Scientist: The target is a bacterial protein containing a 2Fe-2S ferredoxin-type domain. Its sequence is: MPAVTYILPDGSRCSLDLSDGVSLMQGAIENAVPGVLGDCGGACVCATCHLYVDETRLGELDAPSELEDELLNGVAAPRRHNSRLGCQVRMTKLLDGLVVVVPERQR

The starting design, a 66-residue minibinder with two helices, is: PPPFDFSERDRRVIEQFRQVRRRIQERIERRRAAGGDAGEAALRRDERLFRELLANFERWLEARAQ

Modelled complex:
């Protein structure tokens, strides 16, 4: 089962095993990872599941959709080139060992 | 049946939706005011984004009612 590590604002780490197809947002919410709100449940109408993806693995992800790109312009923490909405990134076996950073705030 | 209440989470979704909607609407207005057929593809893209955002919000509302 592929694993993802969430680095929290306080520097602590949460490592989760997520089934293929489970989004990073859903994984965080189901496992009570702090700082990932996911208020809209992945409906792609909010930006409260903002994550910074490990830059060295960014090329392994699909590019953000036009709507995700638009929503990322409204994130509460600074948008960076490695910003994604966690509801739009789904785990696969190819992403095993992915590291993401939870921003300091989602609002 | 009990009244439909917006939680704090729901209010955050609505606020985020309104902010994104305003940003797209303002961009559409600017592109239309600029006139001409330059940027027509960009205008059509923004109109598509606006419709997608509204559809997603409507689905979100429907899921809340269930």

Where does it sit?

Colleague: Across target loops that include Asp39, Cys40, Ala43 to Ala47 and Arg107, and a helical stretch bearing Glu66, Leu67, Glu70 and Leu71. Every structure and binding effect here is computed, not measured. The incumbent, our best design so far, begins as the starting design, and each variant mutates it.

Scientist: Take leucine in place of the binder's Val13, tyrosine for Arg23, asparagine for Arg27 and methionine for Phe57. Val13 rests on the target's Asp39 and Cys40, both arginines pair with its Glu70, and Phe57 grazes its Val45. Any binding penalty?

Colleague: Yes, a large predicted penalty, and no reliable pose emerges. Removing both positive partners of Glu70 is a plausible cause, though four mutations share the blame.

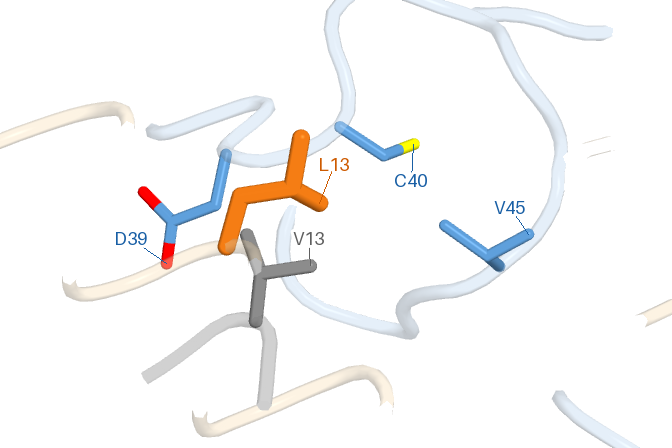
Leucine in place of Val13 near the target's Asp39, Cys40 and Val45, with the old side chain gray, the new one orange and target residues blue. Dashes in these pictures mark polar contacts in a single prediction; a bond that most other predictions lack is treated as absent in the text.

Scientist: Val20 touches the target's Leu71, and Ile24 its Glu70. Do threonine in place of Val20 and valine for Ile24 undermine what the incumbent does well?

Colleague: No, they build on it in the prediction, and this becomes the incumbent. Both contacts persist, while the binder's Arg45 gains a salt bridge to the target's Asp69 and Leu49 reaches Glu70. Compact side chains may let the helices settle closer.

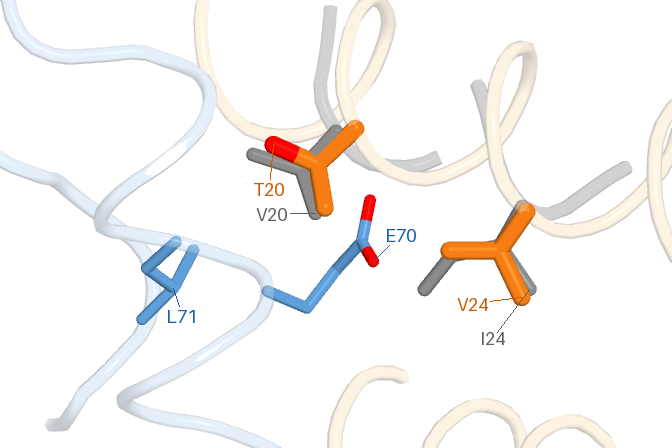
Threonine at 20 and valine at 24, with the target's Glu70 and Leu71.

Scientist: Next, methionine in place of Thr20, serine for Arg48, glutamine for Glu52 and glycine for Phe57. The old residues meet the target's Leu71, Glu66, Leu67 and, faintly, Val45, respectively. Is that favourable?

Colleague: No, it is predicted to be strongly unfavourable. Met20 adds contact with the target's Val45, but the Arg48 salt bridge disappears and Gln52 scarcely reaches Leu67. Glycine may also destabilise the second helix.

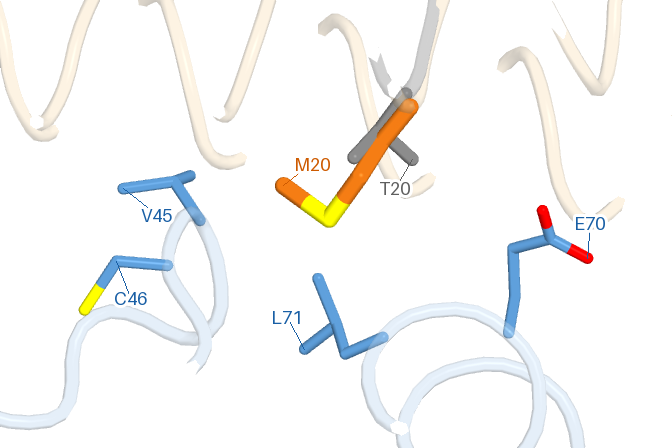
Methionine in place of Thr20, with the target's Val45, Cys46, Glu70 and Leu71.

Scientist: Consider tyrosine in place of Arg12, serine for Gln16, glutamate for Arg45 and isoleucine for Leu49. Arg12 pairs with the target's Asp39 but abuts its Arg107, and Gln16 touches Cys46 and Ala47. Arg45 meets Glu66 and Asp69, and Leu49 meets Glu66 and Glu70. Does this help or hurt?

Colleague: It helps predicted binding, so all four carry forward. Tyr12 lies against Arg107 without repelling it, which may outweigh the lost salt bridges. Ser16 keeps Cys46 and Ile49 keeps both partners, though Glu45 now sits by the like-charged Glu66.

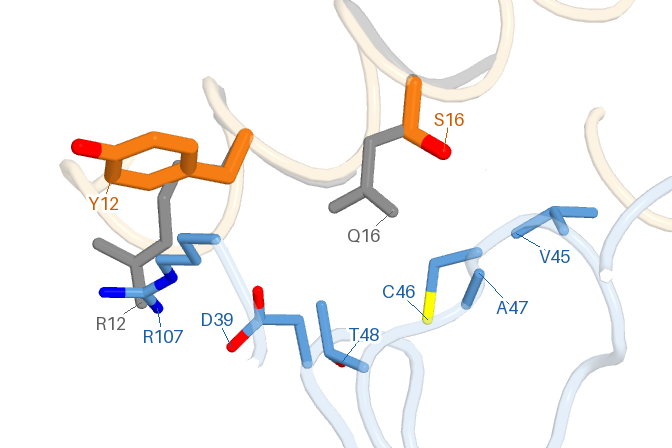
Serine at 16 and tyrosine at 12, with the target's Asp39, Cys46, Ala47 and Arg107.

Scientist: Arg9 pairs with the target's Asp39 and hydrogen-bonds to its Leu37 backbone. Tyr12 touches Arg107, Arg48 pairs with Glu66, and Glu52 touches Leu67. Would leucine in place of Arg9, valine for Tyr12, glutamate for Arg48 and methionine for Glu52 help or hurt?

Colleague: Hurt, badly, by the prediction. Leu9 and Glu48 make no lasting contact, Val12 shifts to the target's Thr48, and Met52 stays on Leu67. Losing two salt bridges to an acidic surface probably matters.

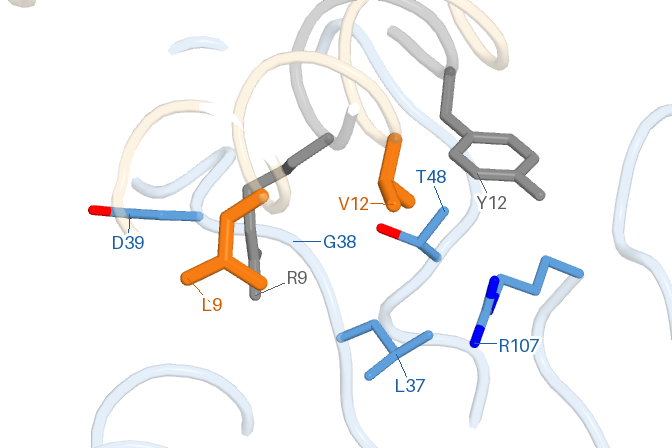
Leucine at 9 and valine at 12, with the target's Leu37, Asp39, Thr48 and Arg107.

Scientist: Now leucine in place of Arg9, glutamines for Arg23 and Arg27, and tyrosine for Glu52. The arginines hold the target's Asp39 and Glu70, and Glu52 touches its Leu67. Is there a penalty?

Colleague: Yes, a heavy one is predicted, with no dependable placement for the binder. Glutamine can hydrogen-bond, but presumably cannot replace arginine's attraction to a carboxylate.

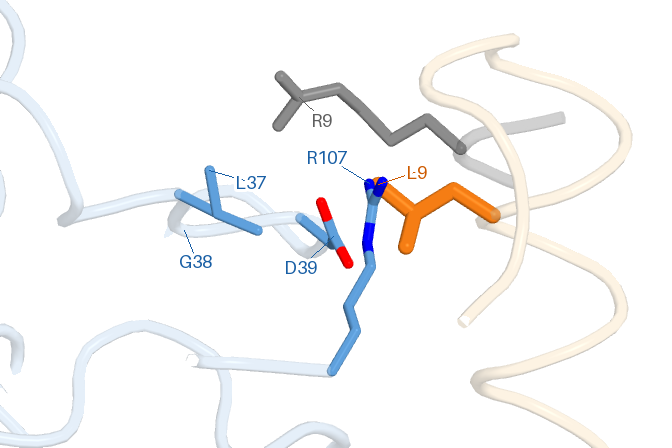
Leucine in place of Arg9, overlaid on the incumbent's pose near the target's Leu37, Asp39 and Arg107.

Scientist: Leu53 lies against the target's Val45 and Leu67, and Asn56 hydrogen-bonds to its Ala43 and Cys44 backbone. Do tyrosine in place of Leu53 and tryptophan for Asn56 undermine the incumbent?

Colleague: Yes, severely in the prediction, which finds no convincing pose. Two bulky rings may not fit here, and tryptophan is unlikely to reproduce asparagine's hydrogen bonds.

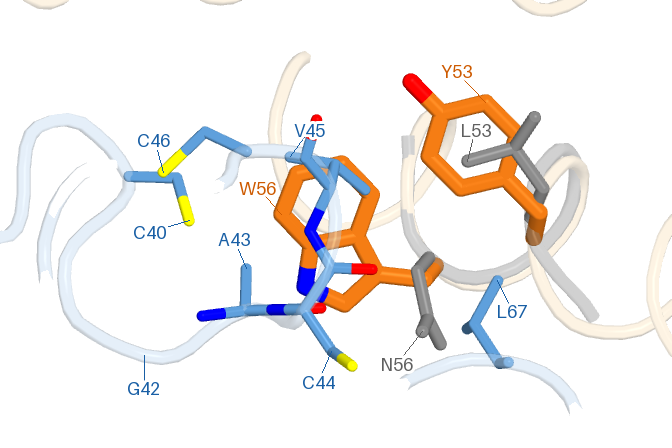
Tryptophan at 56 and tyrosine at 53, overlaid on the incumbent's pose by the target's Ala43, Cys44, Val45 and Leu67.

Scientist: What about glutamate in place of Ser16, isoleucine for Thr20, glutamate for Asp37 and leucine for Ile49? Ser16 touches the target's Cys46, Thr20 its Leu71, and Ile49 its Glu66 and Glu70; the binder's Asp37 has no steady partner. Is that favourable?

Colleague: No, predicted binding falls sharply. Glu16 adds the target's Ala47, Leu49 adds Leu67, and Ile20 keeps Leu71. But the binder's Leu53 leaves Val45 and Asn56 loses its bond to Cys44, suggesting that the second helix is displaced.

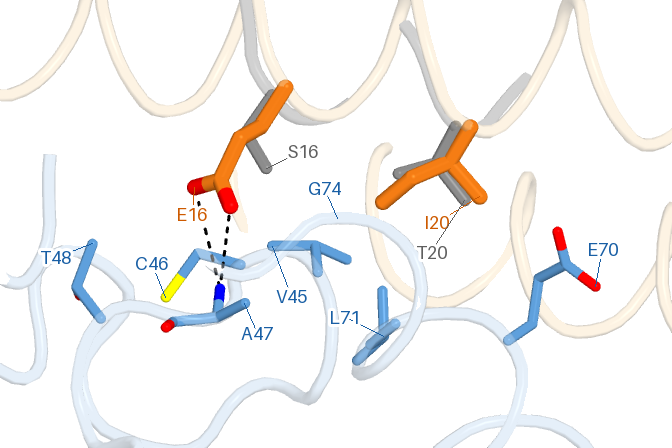
Glutamate at 16 and isoleucine at 20, with the target's Cys46, Ala47 and Leu71.

Scientist: Tyr12 rests on the target's Arg107, while Glu62 has no lasting partner. Does histidine in place of Tyr12, with alanine for Glu62, help or hurt?

Colleague: Neither, as modelled, so the incumbent stays. His12 keeps the Arg107 contact and Ala62 makes none. Either flat ring apparently suits that arginine.

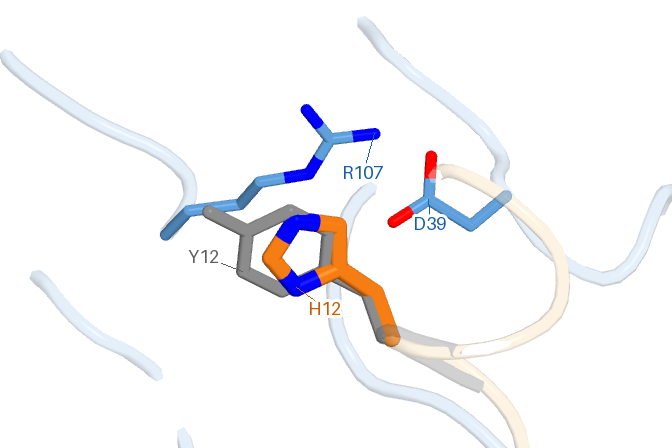
Histidine in place of Tyr12, with the target's Asp39 and Arg107.

Scientist: Arg9 engages the target's Asp39 and Leu37, and Asn56 its Ala43 and Cys44. Would lysine in place of Arg9 and leucine for Asn56 help or hurt?

Colleague: They are predicted to hurt greatly. Lys9 touches Asp39 without the salt bridge or the bond to Leu37, and Leu56 trades its backbone bonds for contact with Leu67. Precise polar geometry seems to matter at one or both positions.

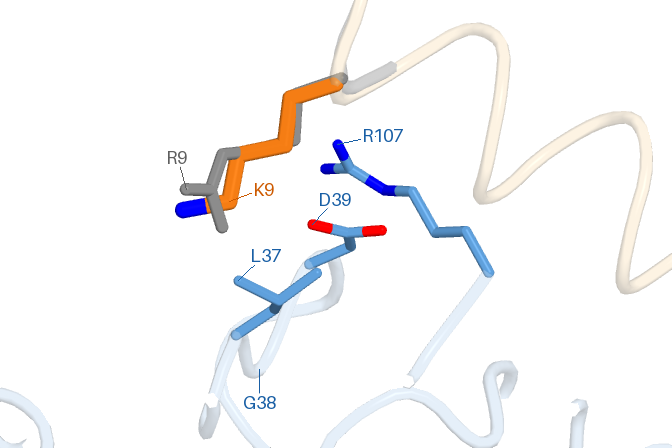
Lysine in place of Arg9, with the target's Leu37, Gly38, Asp39 and Arg107.

Scientist: Ser16 touches the target's Cys46, and Glu45 its Glu66. Any penalty from arginine in place of Ser16 and tryptophan for Glu45?

Colleague: Yes, a steep predicted penalty. Arg16 keeps Cys46 and hydrogen-bonds to the target's Gly74 backbone, while Trp45 rests on Glu66. These contacts don't explain the drop.

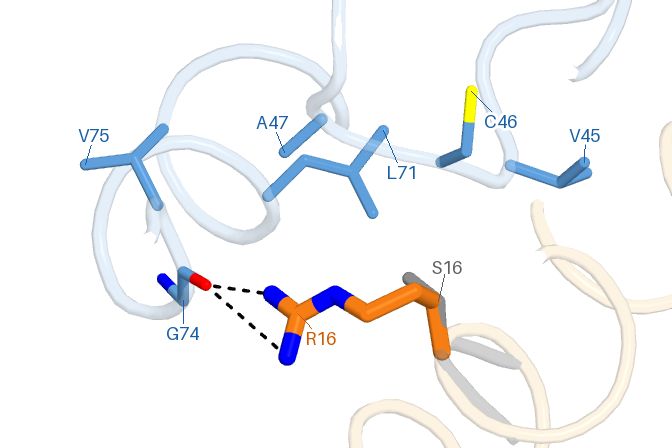
Arginine in place of Ser16, with the target's Cys46, Leu71 and Gly74.

Scientist: Tyr12 meets the target's Arg107, and Phe17 just brushes its Val45. Do glutamate in place of Tyr12 and aspartate for Phe17 undermine the incumbent?

Colleague: Yes, predicted binding weakens. Those contacts remain, but the binder's Ser16, Thr20 and Leu53 lose Cys46, Leu71 and Val45, respectively. A charge replacing Phe17 may disturb the surrounding hydrophobic packing.

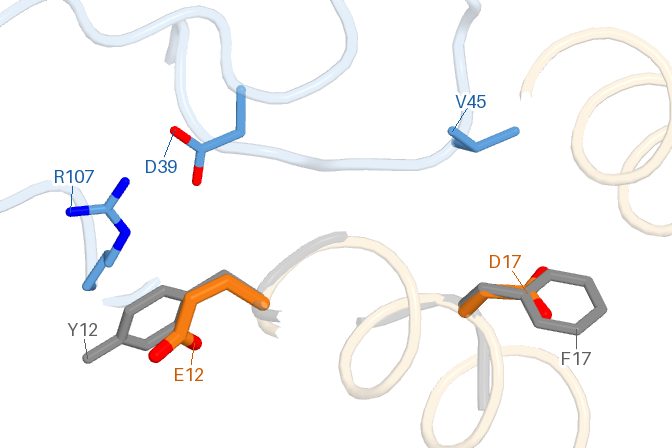
Glutamate at 12 and aspartate at 17, with the target's Asp39, Val45 and Arg107.

Scientist: Take isoleucine in place of Tyr12, phenylalanine for Arg23, tyrosine for Arg27 and phenylalanine for Leu53. Tyr12 touches the target's Arg107, the arginines hold Glu70, and Leu53 meets Val45 and Leu67. Is this favourable?

Colleague: No, it is computed to be very unfavourable, with no trustworthy pose. Aromatic rings cannot form salt bridges to Glu70, and Phe53 may crowd its neighbours.

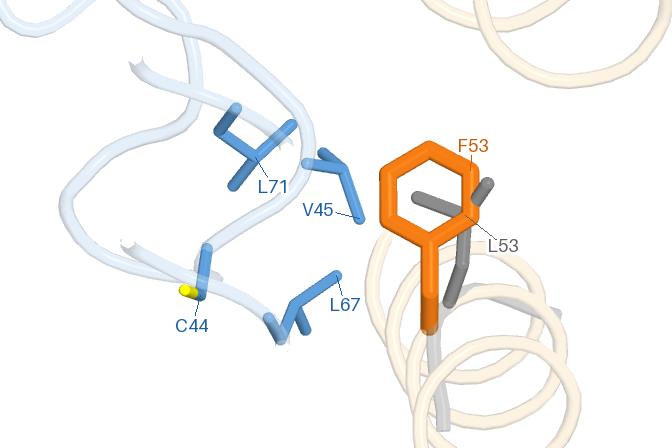
Phenylalanine in place of Leu53, overlaid on the incumbent's pose by the target's Val45, Leu67 and Leu71.

Scientist: Phe17 grazes the target's Val45. Arg23 engages both the side chain and backbone of its Glu70 and touches Asn73. Does leucine in place of Phe17, with glutamine for Arg23, help or hurt?

Colleague: It hurts predicted binding severely, again leaving the pose uncertain. Arg27 evidently cannot rescue it, which points toward Arg23, although Leu17 may contribute.

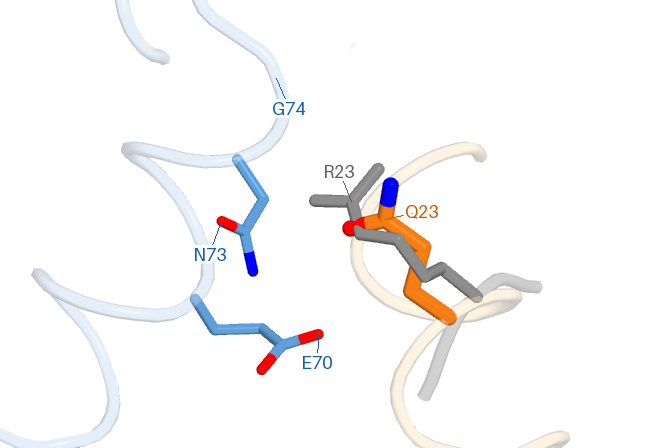
Glutamine in place of Arg23, with the target's Glu70, Asn73 and Gly74.

Scientist: Neither Pro1 nor Phe50 steadily touches the target. Would glycine in place of Pro1 and serine for Phe50 help or hurt?

Colleague: Help, the prediction says, and this becomes the incumbent. Neither new residue makes steady contact, but the binder's Ser16 gains a hydrogen bond to the target's Val45 backbone. Any effect is presumably indirect, and its cause is unclear.

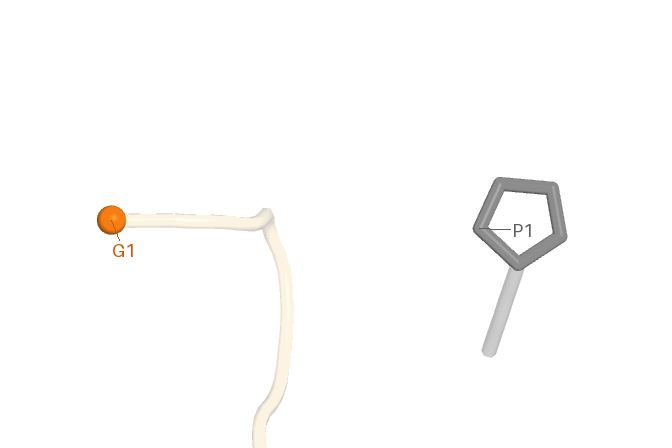
Glycine in place of Pro1, with the two binders superimposed and no target residue close enough to draw.

Scientist: Val24 touches the target's Glu70, and Phe57 skims its Val45. Any penalty from isoleucine in place of Val24 and tryptophan for Phe57?

Colleague: Yes, a clear predicted penalty. Both contacts persist, and the binder's Ile49 even gains Leu67. Extra bulk may be unwelcome, but the contacts give no explanation.

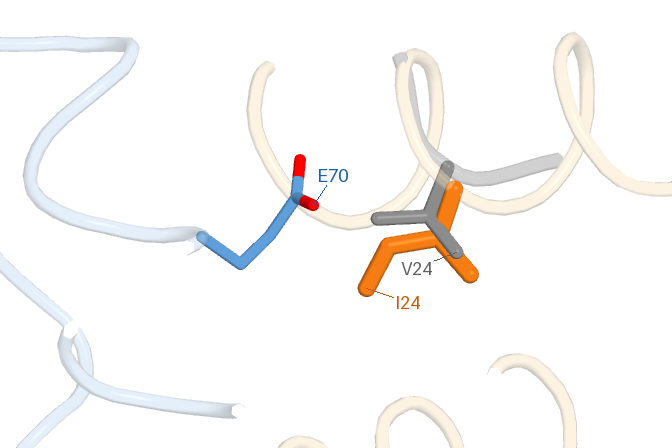
Isoleucine in place of Val24, with the target's Glu70.

Scientist: Glu45 sits against the target's Glu66, and Ile49 against its Glu66 and Glu70. Do arginine in place of Glu45 and valine for Ile49 undermine the incumbent?

Colleague: No, they keep pace in the prediction, and the incumbent stays. Arg45 forms salt bridges with Asp69 and Glu70, and Val49 adds Leu67. The binder's Asp46 now nears the like-charged Glu70, perhaps offsetting those gains.

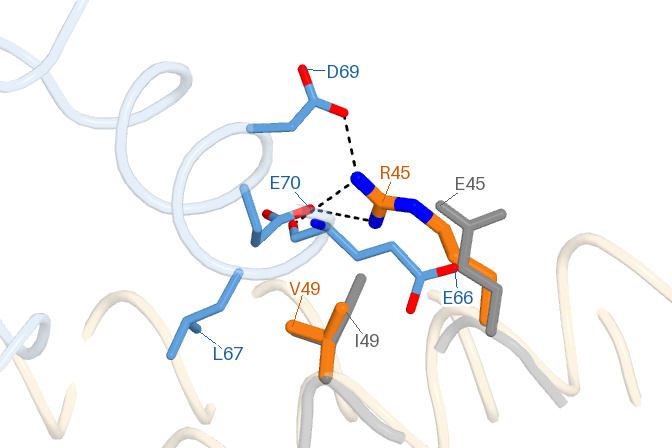
Valine at 49 and arginine at 45, with the target's Glu66, Leu67, Asp69 and Glu70.

Scientist: Ser16 bonds to the target's Val45 backbone and touches Cys46, while Glu45 adjoins its Glu66. Is glutamate in place of Ser16, with arginine for Glu45, favourable?

Colleague: It is predicted to be neutral, so neither is kept. Glu16 retains Cys46 but loses the hydrogen bond, while Arg45 pairs with Asp69. The effects may cancel, or both positions may tolerate these residues.

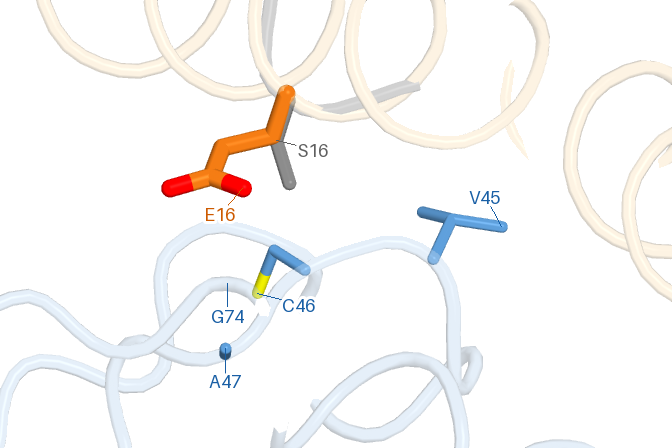
Glutamate in place of Ser16, with the target's Val45, Cys46, Ala47 and Gly74.

Scientist: Which design comes out best overall?

Colleague: The one carrying Gly1, Tyr12, Ser16, Thr20, Val24, Glu45, Ile49 and Ser50. It is predicted to bind far better than the start, with a confidently modelled interface. Its sequence is: GPPFDFSERDRYVIESFRQTRRRVQERIERRRAAGGDAGEAALREDERISRELLANFERWLEARAQ

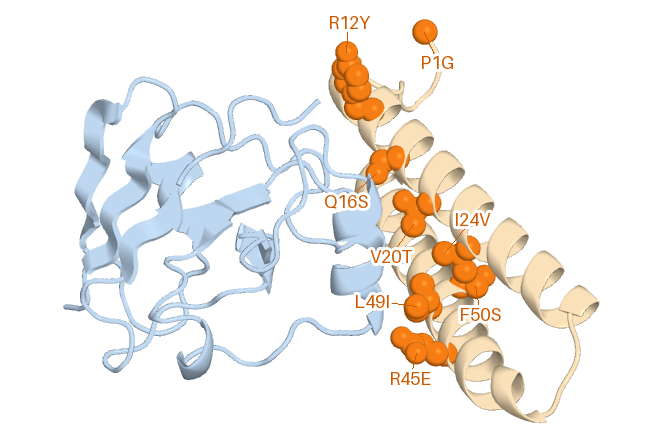
The final complex, with the target pale blue, the binder pale orange and side chains that differ from the start as orange spheres.

Scientist: What does this target want from a binder?

Colleague: Mutations always come in groups here, so each preference is an inference. The predictions favor arginines facing the target's acids: binder positions 9 at Asp39, 23 and 27 at Glu70, and 48 at Glu66. Between them, they favor Leu53 on Val45 and Leu67, and Asn56 bonding to the Ala43 and Cys44 backbone. Val13 and Trp60 cover the target's Cys40, though Trp60 is never varied.

Position 12 suits tyrosine or histidine against Arg107, and positions 20 and 24 suit compact threonine and valine. Serine serves at 16, with glutamate possible, while 45 accepts either charge. The predictions argue against replacing those four arginines, adding aromatic bulk at 53 or 56, or disturbing the binder's Phe17 and Phe57.